The target is small ribosomal subunit protein uS15, from bacteria.

Target sequence: MLKRTTKKRVITKHRMHEKDTGSPQVQIAILTKEILELTKHLKDHKKDQSARRGLLGKVAQRRRLLTYLKMHDPNEYQNVVEANKLKK

Starting binder sequence: SPNEEAMSRILDVVQAIAEAQLDAFKEAVEDAKKAIDDMGGELGKELHKRVEAIRAKVLEAYEKGDFFDSSVAEEAFREAFSITDEIQ

Folding the sequences together gives this model.
């Protein structure tokens, strides 16, 4: 199994995880991992436009989910922020 | 080369923004400005100002506590990618 090939397929299929997850908390964790993997990929492939678009889309989606949690379940918002190390 | 170094330091800024780590972001920005200055010329002067603008916008969002509730990360990523495209 090639990790590089797996990353490339994940990058090109960003939408598949959004439909298969149930909770905002799970989706935020998956997006956080994918965002970090995409930034690492871009350091080796600086002008990969598909990865750039993927990064922007995933950051925007995570923002929407975090905003939703903050509005509807502030305690869980705080738990998710801490669990994903999104502190300042 | 100075140009490749500058592109790498800009992508370090992208990674630091994605990690949401304020100290890492400040360091990455200073390293990026130094590498851009080492490119020299009018392009270096212009891109230095643009990196400083990214720094200011991101720091403002952190200080206001709305980094995750705003599009600042997406805007910063778009600007960083535009800068790398101008470096060549």
């Amino acid at each position: 199994m090639l990790k590089r090939t797996t990353k490339k397929r994940v990058i090109t299929k960003h939408r598949m995880h959004e439909k298969d997850t149930g909770s905002p908390q799970v989706q935020i964790a998956i997006l956080t991992k994918e965002i970090l993997e995409l930034t690492k990929h871009l350091k080796d492939h600086k002008k990969d436009q598909s990865a750039r678009r993927g990064l922007l889309g995933k950051v925007a989606q995570r923002r929407r989910l975090l905003t939703y949690l903050k509005m509807h379940d502030p305690n869980e918002y705080q738990n998710v922020v801490e669990a994903n190390k999104l502190k300042k | 080369s100075p140009n490749e170094e500058a592109m790498s330091r800009i992508l370090d800024v992208v990674q630091a923004i994605a990690e949401a780590q304020l100290d890492a972001f400040k360091e990455a920005v200073e390293d990026a400005k130094k590498a851009i200055d080492d490119m020299g010329g009018e392009l270096g002067k212009e891109l230095h100002k643009r990196v400083e603008a990214i720094r200011a916008k991101v720091l403002e969002a952190y200080e206001k506590g709305d980094f995750f509730d705003s599009s600042v990360a997406e805007e910063a990523f778009r600007e960083a990618f535009s800068i790398t495209d101008e470096i060549q």

All structures here are predicted, and each verdict on binding is computed from the modelled interface rather than measured.

## Mutant 1

Is Val14Tyr predicted to outperform the parent, meaning the best design so far, here the starting binder? No, it is predicted to underperform.

Val14, in the binder's first helix, lightly brushes the target's Thr39 and Leu55. Tyrosine keeps only the faint touch on Thr39, although binder Phe81 gains contact with target Leu56. The large ring probably fits this spot less well than a compact hydrophobic group.

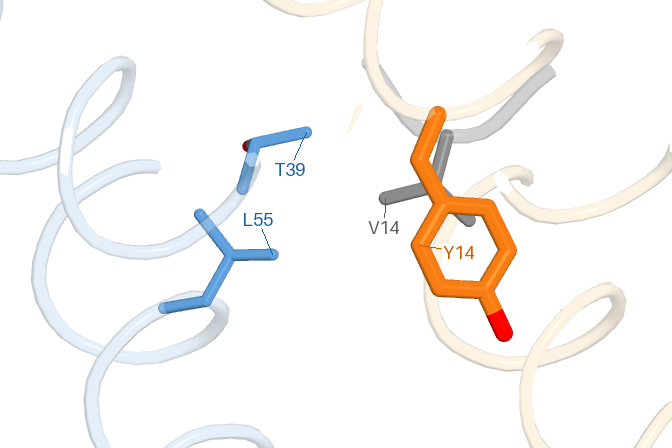
Val14Tyr beside target Thr39 and Leu55, with the old side chain gray, the new one orange and target residues blue. Only one of the repeated predictions is pictured each time, with dashes for its possible hydrogen bonds; the discussion ignores those that don't recur across predictions.

## Mutant 2

Is Glu74Ile + Thr84Glu + Asp85Glu the better binder? No, it is predicted to be far worse.

All three edits lie in the binder's fourth helix. Glu74 rests against the target's Val59, Ala60 and Arg63, hydrogen-bonds to the Ala60 backbone and forms a salt bridge with Arg63. Isoleucine retains only the packing with Ala60 and Arg63. Binder Glu84 and Glu85 both pair with target Arg52, as Asp85 did, and binder Ala18 gains a backbone hydrogen bond to target Arg62. Losing Glu74's polar contacts plausibly outweighs these gains, but no edit is isolated.

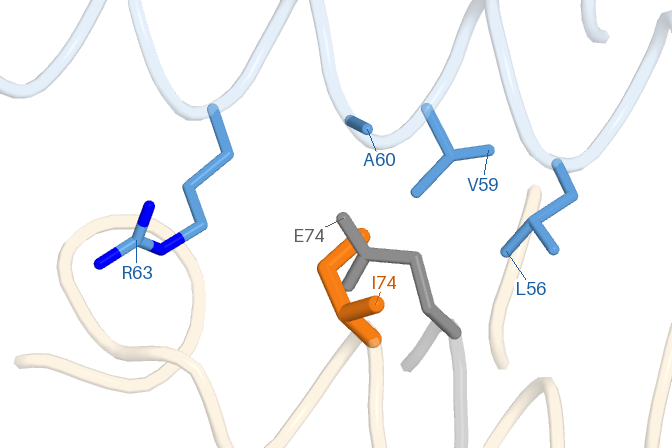
Glu74Ile with target Leu56, Val59, Ala60 and Arg63.

## Mutant 3

Is Ala20Gly expected to raise or lower affinity? It is expected to do neither, so the parent stays.

In this binder loop, alanine only grazes the target's tail around Leu86 and Lys87, as does glycine, so the methyl group seems to contribute little. A new salt bridge between binder Glu4 and target Lys46 brings no evident benefit.

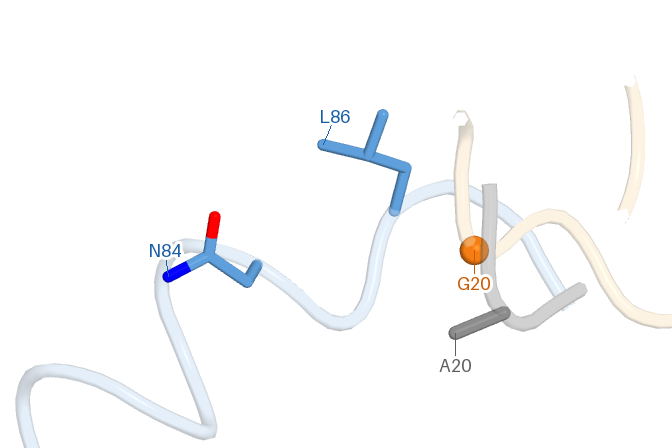
Ala20Gly near target Asn84 and Leu86.

## Mutant 4

Is predicted binding better after Glu4Asp + Phe81Met + Asp85Glu, or not? It is not; it is much worse.

Binder Phe81, in the fourth helix, lies against the target's Leu42, Arg52 and Leu55. Methionine contacts Arg52, adding a backbone hydrogen bond, and reaches target Leu56, but leaves Leu42 and Leu55. Binder Glu74 and Arg78 also lose contacts. Meanwhile, binder Glu85 preserves the salt bridge to Arg52, and position 4 in the first helix still just skims target Lys46. The missing aromatic ring is a reasonable suspect, though the edits cannot be separated.

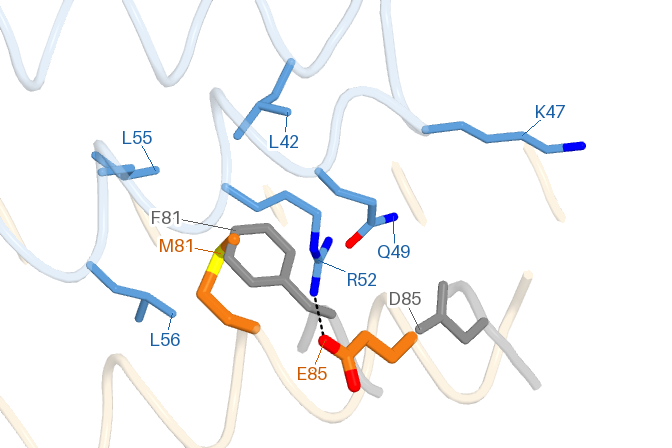
Phe81Met + Asp85Glu with target Leu42, Lys47, Gln49, Arg52, Leu55 and Leu56.

## Mutant 5

Does Tyr62Phe give the target a stronger partner than the parent? Yes, it is predicted stronger and becomes the new parent.

The edit removes a hydroxyl in the binder's third helix. Neither ring holds a steady contact with the target in this comparison, so the contacts do not explain the gain.

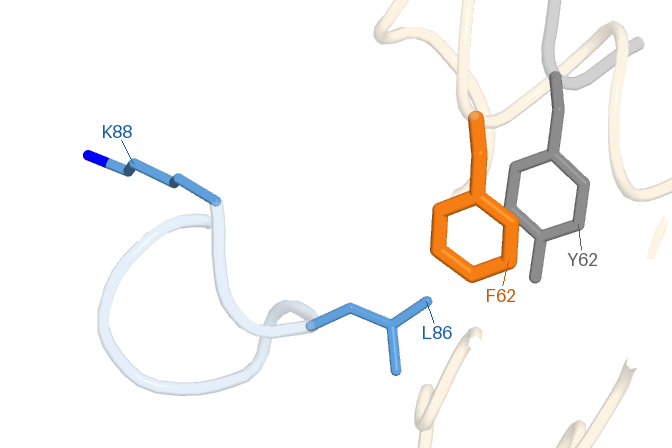
Tyr62Phe with target Leu86 and Lys88.

## Mutant 6

Is it fair to say that Arg78Trp outperforms the parent? No, it underperforms in the prediction.

Arg78, in the binder's fourth helix, leans on target Leu56, and tryptophan does likewise. The extra bulk finds no new partner, but the contacts leave the decline unexplained.

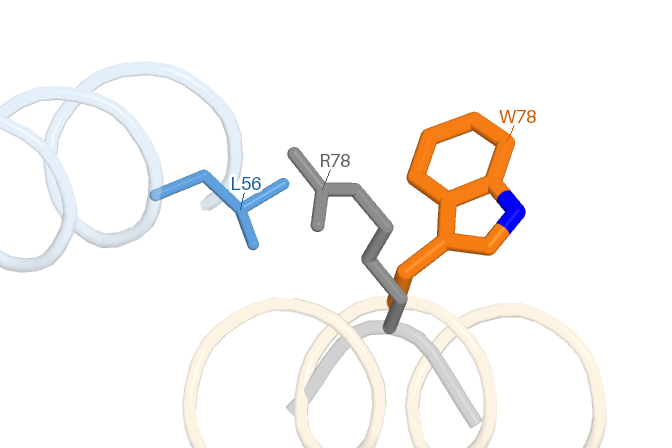
Arg78Trp beside target Leu56.

## Mutant 7

Is Phe81Tyr predicted to be the better binder here? No, it is predicted worse.

Both rings meet the target's Leu42, Arg52 and Leu55. The only chemical difference is a hydroxyl, which may be costly to bury beside leucines that cannot hydrogen-bond to it.

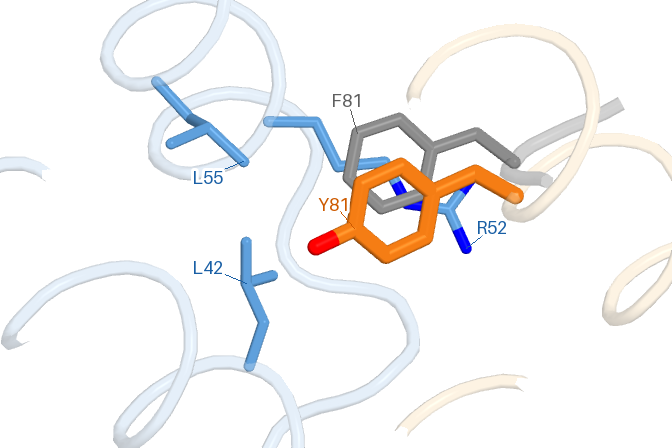
Phe81Tyr among target Leu42, Arg52 and Leu55.

## Mutant 8

Should Gln21Lys enhance or reduce affinity? Neither effect is expected, and the edit is dropped.

Gln21, in a binder loop, has no consistent target contact in this parent. Lysine just reaches the target's Leu86 and Lys87, apparently too lightly to matter.

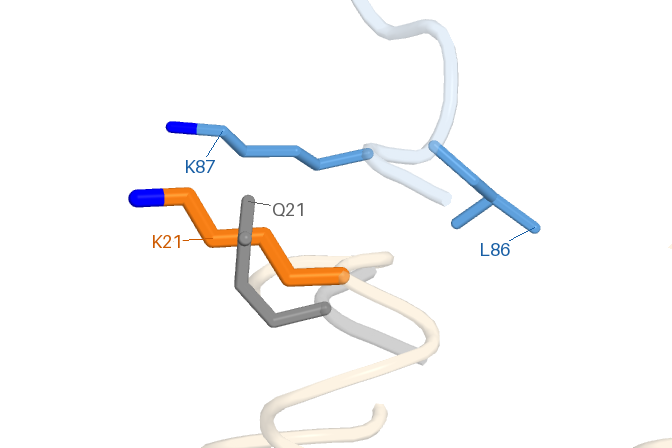
Gln21Lys near target Leu86 and Lys87.

## Mutant 9

Does binding improve after Glu74Asp, or not? No, it is computed to be worse.

Aspartate keeps the negative charge but is one methylene shorter. It sustains none of binder Glu74's contacts with target Val59, Ala60 and Arg63, including the salt bridge. This suggests that the position needs reach as well as charge.

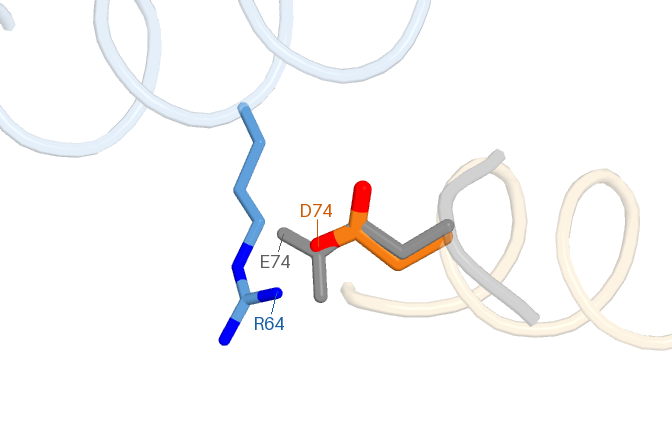
Glu74Asp near target Arg64, with the parent overlaid on the mutant's pose.

## Mutant 10

Would Glu74Gly make a stronger partner for the target? No, it is predicted to make a far weaker one.

Glycine removes the side chain that spans target Val59, Ala60 and Arg63, and it may also loosen the binder's fourth helix. The mutant cannot be placed reliably on the target, so its contacts are unknown and both explanations remain tentative.

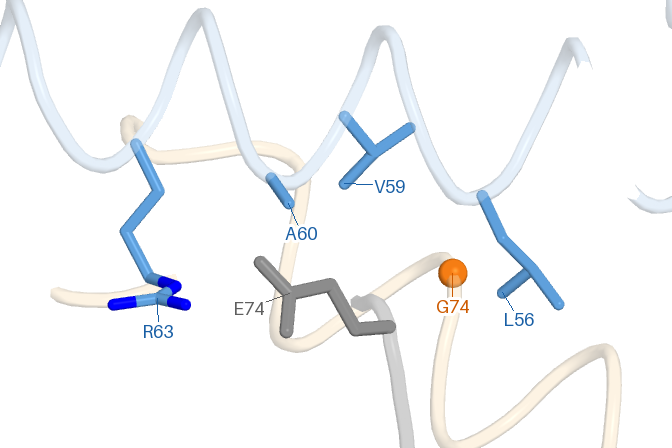
Glu74Gly overlaid on the parent's pose, with target Leu56, Val59, Ala60 and Arg63.

## Mutant 11

Does Gln15Asp + Glu74Lys + Phe81Tyr outperform the parent? No, it is predicted to fall far behind.

In the binder's first helix, Asp15 still meets target Thr39 and trades glutamine's packing and hydrogen bond with target Lys43 for a salt bridge. Binder Lys74 loses the glutamate's contacts and merely grazes target Leu56, perhaps repelled by target Arg63. Binder Tyr81 keeps only target Arg52, and binder Glu19, Phe77 and Arg78 lose packing too. Phe81Tyr is already unfavorable alone and the charge reversal probably adds to the loss, but each edit's share is unknown.

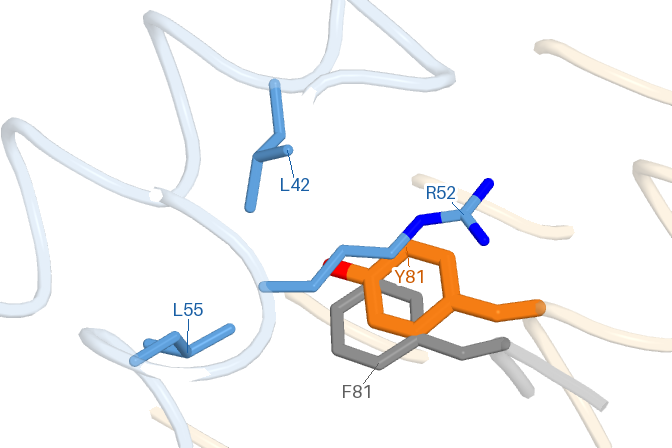
Phe81Tyr within the combined mutant, with target Leu42, Arg52 and Leu55.

## Mutant 12

Is Asp69Thr predicted to bind better than the parent? Yes, it is predicted better, and it is carried forward alongside Tyr62Phe.

Asp69, in the loop before the binder's fourth helix, forms a salt bridge with target Lys70 and both touches and hydrogen-bonds to target Tyr77. Threonine gives up those polar links and nestles against the target's Leu66, Thr67 and Tyr77. This partly hydrophobic patch seems to prefer a neutral side chain with a methyl group, even at the price of a salt bridge.

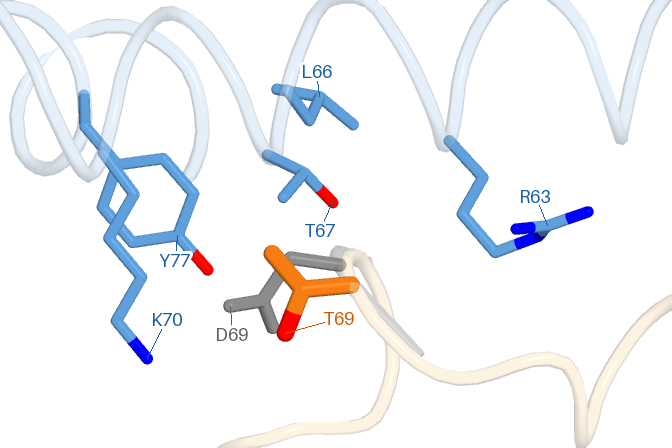
Asp69Thr with target Arg63, Leu66, Thr67, Lys70 and Tyr77.

## Mutant 13

Is Leu11Ala + Phe68Leu + Phe77Leu expected to enhance or reduce affinity? It is expected to enhance it, and all three edits join the parent.

Leu68, in a binder loop, keeps phenylalanine's contacts with target Leu66 and Val81 and adds target Leu86 and Lys87. In the fourth helix, binder Leu77 covers target Leu55, Leu56 and Val59, as Phe77 did. In the first helix, binder Ala11 retains target Lys43 but loses Lys46. Elsewhere, binder Gln15 and Ala18 gain contacts while Glu19 and Phe81 lose some. A better fit of Leu68 against the target's tail could explain the result, but no single edit can be credited.

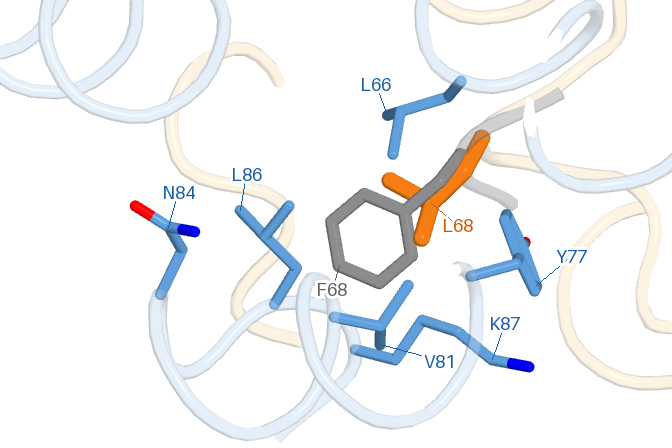
Phe68Leu with target Leu66, Tyr77, Val81, Asn84, Leu86 and Lys87.

## Mutant 14

Is binding better after Ala20Ser, or not? It is predicted to be essentially unchanged, so alanine stays.

Binder Ala20 now sits against target Leu86, and its backbone hydrogen-bonds to the backbones of target Lys87 and Lys88. Serine adds a hydrogen bond to Lys87 but loses the one to Lys88. These changes, with a few shifts elsewhere, appear to cancel.

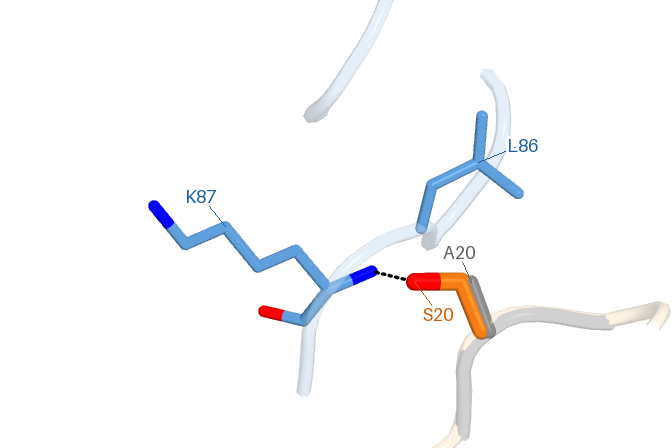
Ala20Ser beside target Leu86 and Lys87.

## Mutant 15

Does Asp12His offer the target a stronger partner? No, the predicted partner is equivalent, and the parent is kept.

Asp12, in the binder's first helix, forms a salt bridge with target Lys43, whereas histidine lies against that lysine. Either the packing compensates or the salt bridge is worth little, as is common when charges are exposed to water.

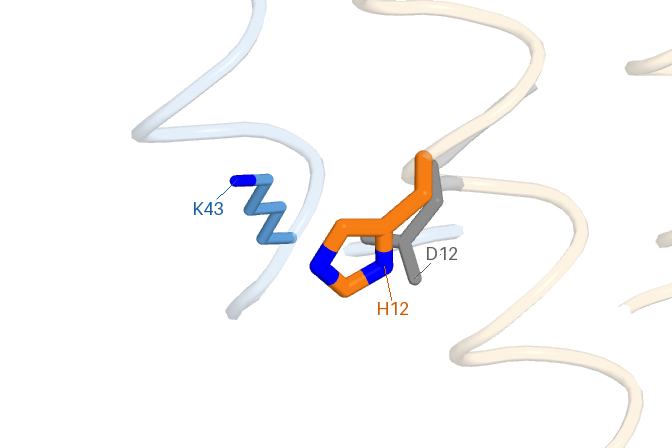
Asp12His beside target Lys43.

## Mutant 16

Is it true that Ser8Tyr outperforms the parent? No, predicted performance is on par, so serine remains.

Ser8, in the binder's first helix, scarcely reaches target Lys46. Tyrosine makes fuller contact, but leaning on a flexible lysine may earn little.

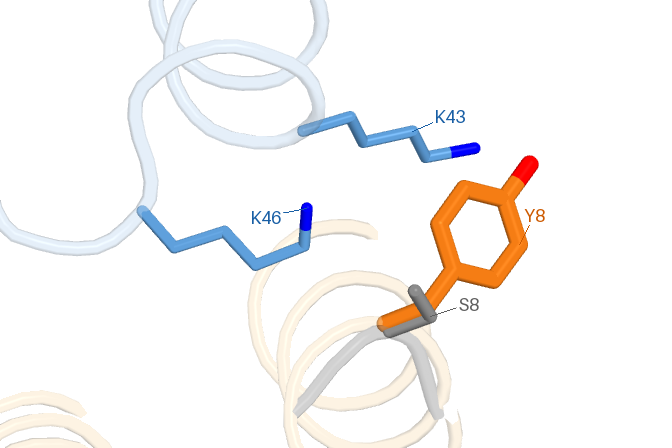
Ser8Tyr with target Lys43 and Lys46.

## What the target wants

The best design overall is Mutant 13, which carries Leu11Ala + Tyr62Phe + Phe68Leu + Asp69Thr + Phe77Leu. It is predicted to bind far better than the start, and its interface is modelled with confidence.

Final binder sequence: SPNEEAMSRIADVVQAIAEAQLDAFKEAVEDAKKAIDDMGGELGKELHKRVEAIRAKVLEAFEKGDFLTSSVAEEALREAFSITDEIQ

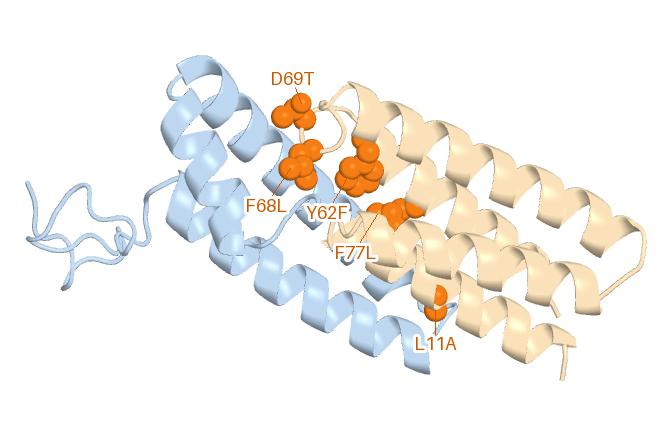
The final complex, with the target pale blue, the binder pale orange and side chains that differ from the start as orange spheres.

The predictions favor a binder anchored by its fourth helix. Position 74 is best served by glutamate, long enough to lie across target Val59 and Ala60 and pair with Arg63. Position 81 favors phenylalanine against target Leu42 and Arg52. Between them, binder Leu77 and Arg78 cover the target's hydrophobic surface around Leu56, while binder Asp85 supplies an acid for target Arg52.

In the loops, the predictions favor neutral, moderately sized side chains: binder Thr69 against target Leu66, Thr67 and Tyr77 and, less certainly, binder Leu68 against target Leu66, Val81 and Leu86. Binder Ala20 holds the target's tail largely through its backbone. In the third helix, binder Phe62 is preferred to tyrosine and touches target Lys87 in the final model. The first helix meets target Thr39 and Lys43 through Gln15 and tolerates the edits tried at binder positions 8 and 12.

The predictions disfavor shortening Glu74 or removing its side chain, adding a hydroxyl to Phe81, and placing tyrosine at binder position 14 or tryptophan at 78. Isoleucine or lysine at 74 and methionine at 81 also look unfavorable, though they appear only in combination with other edits.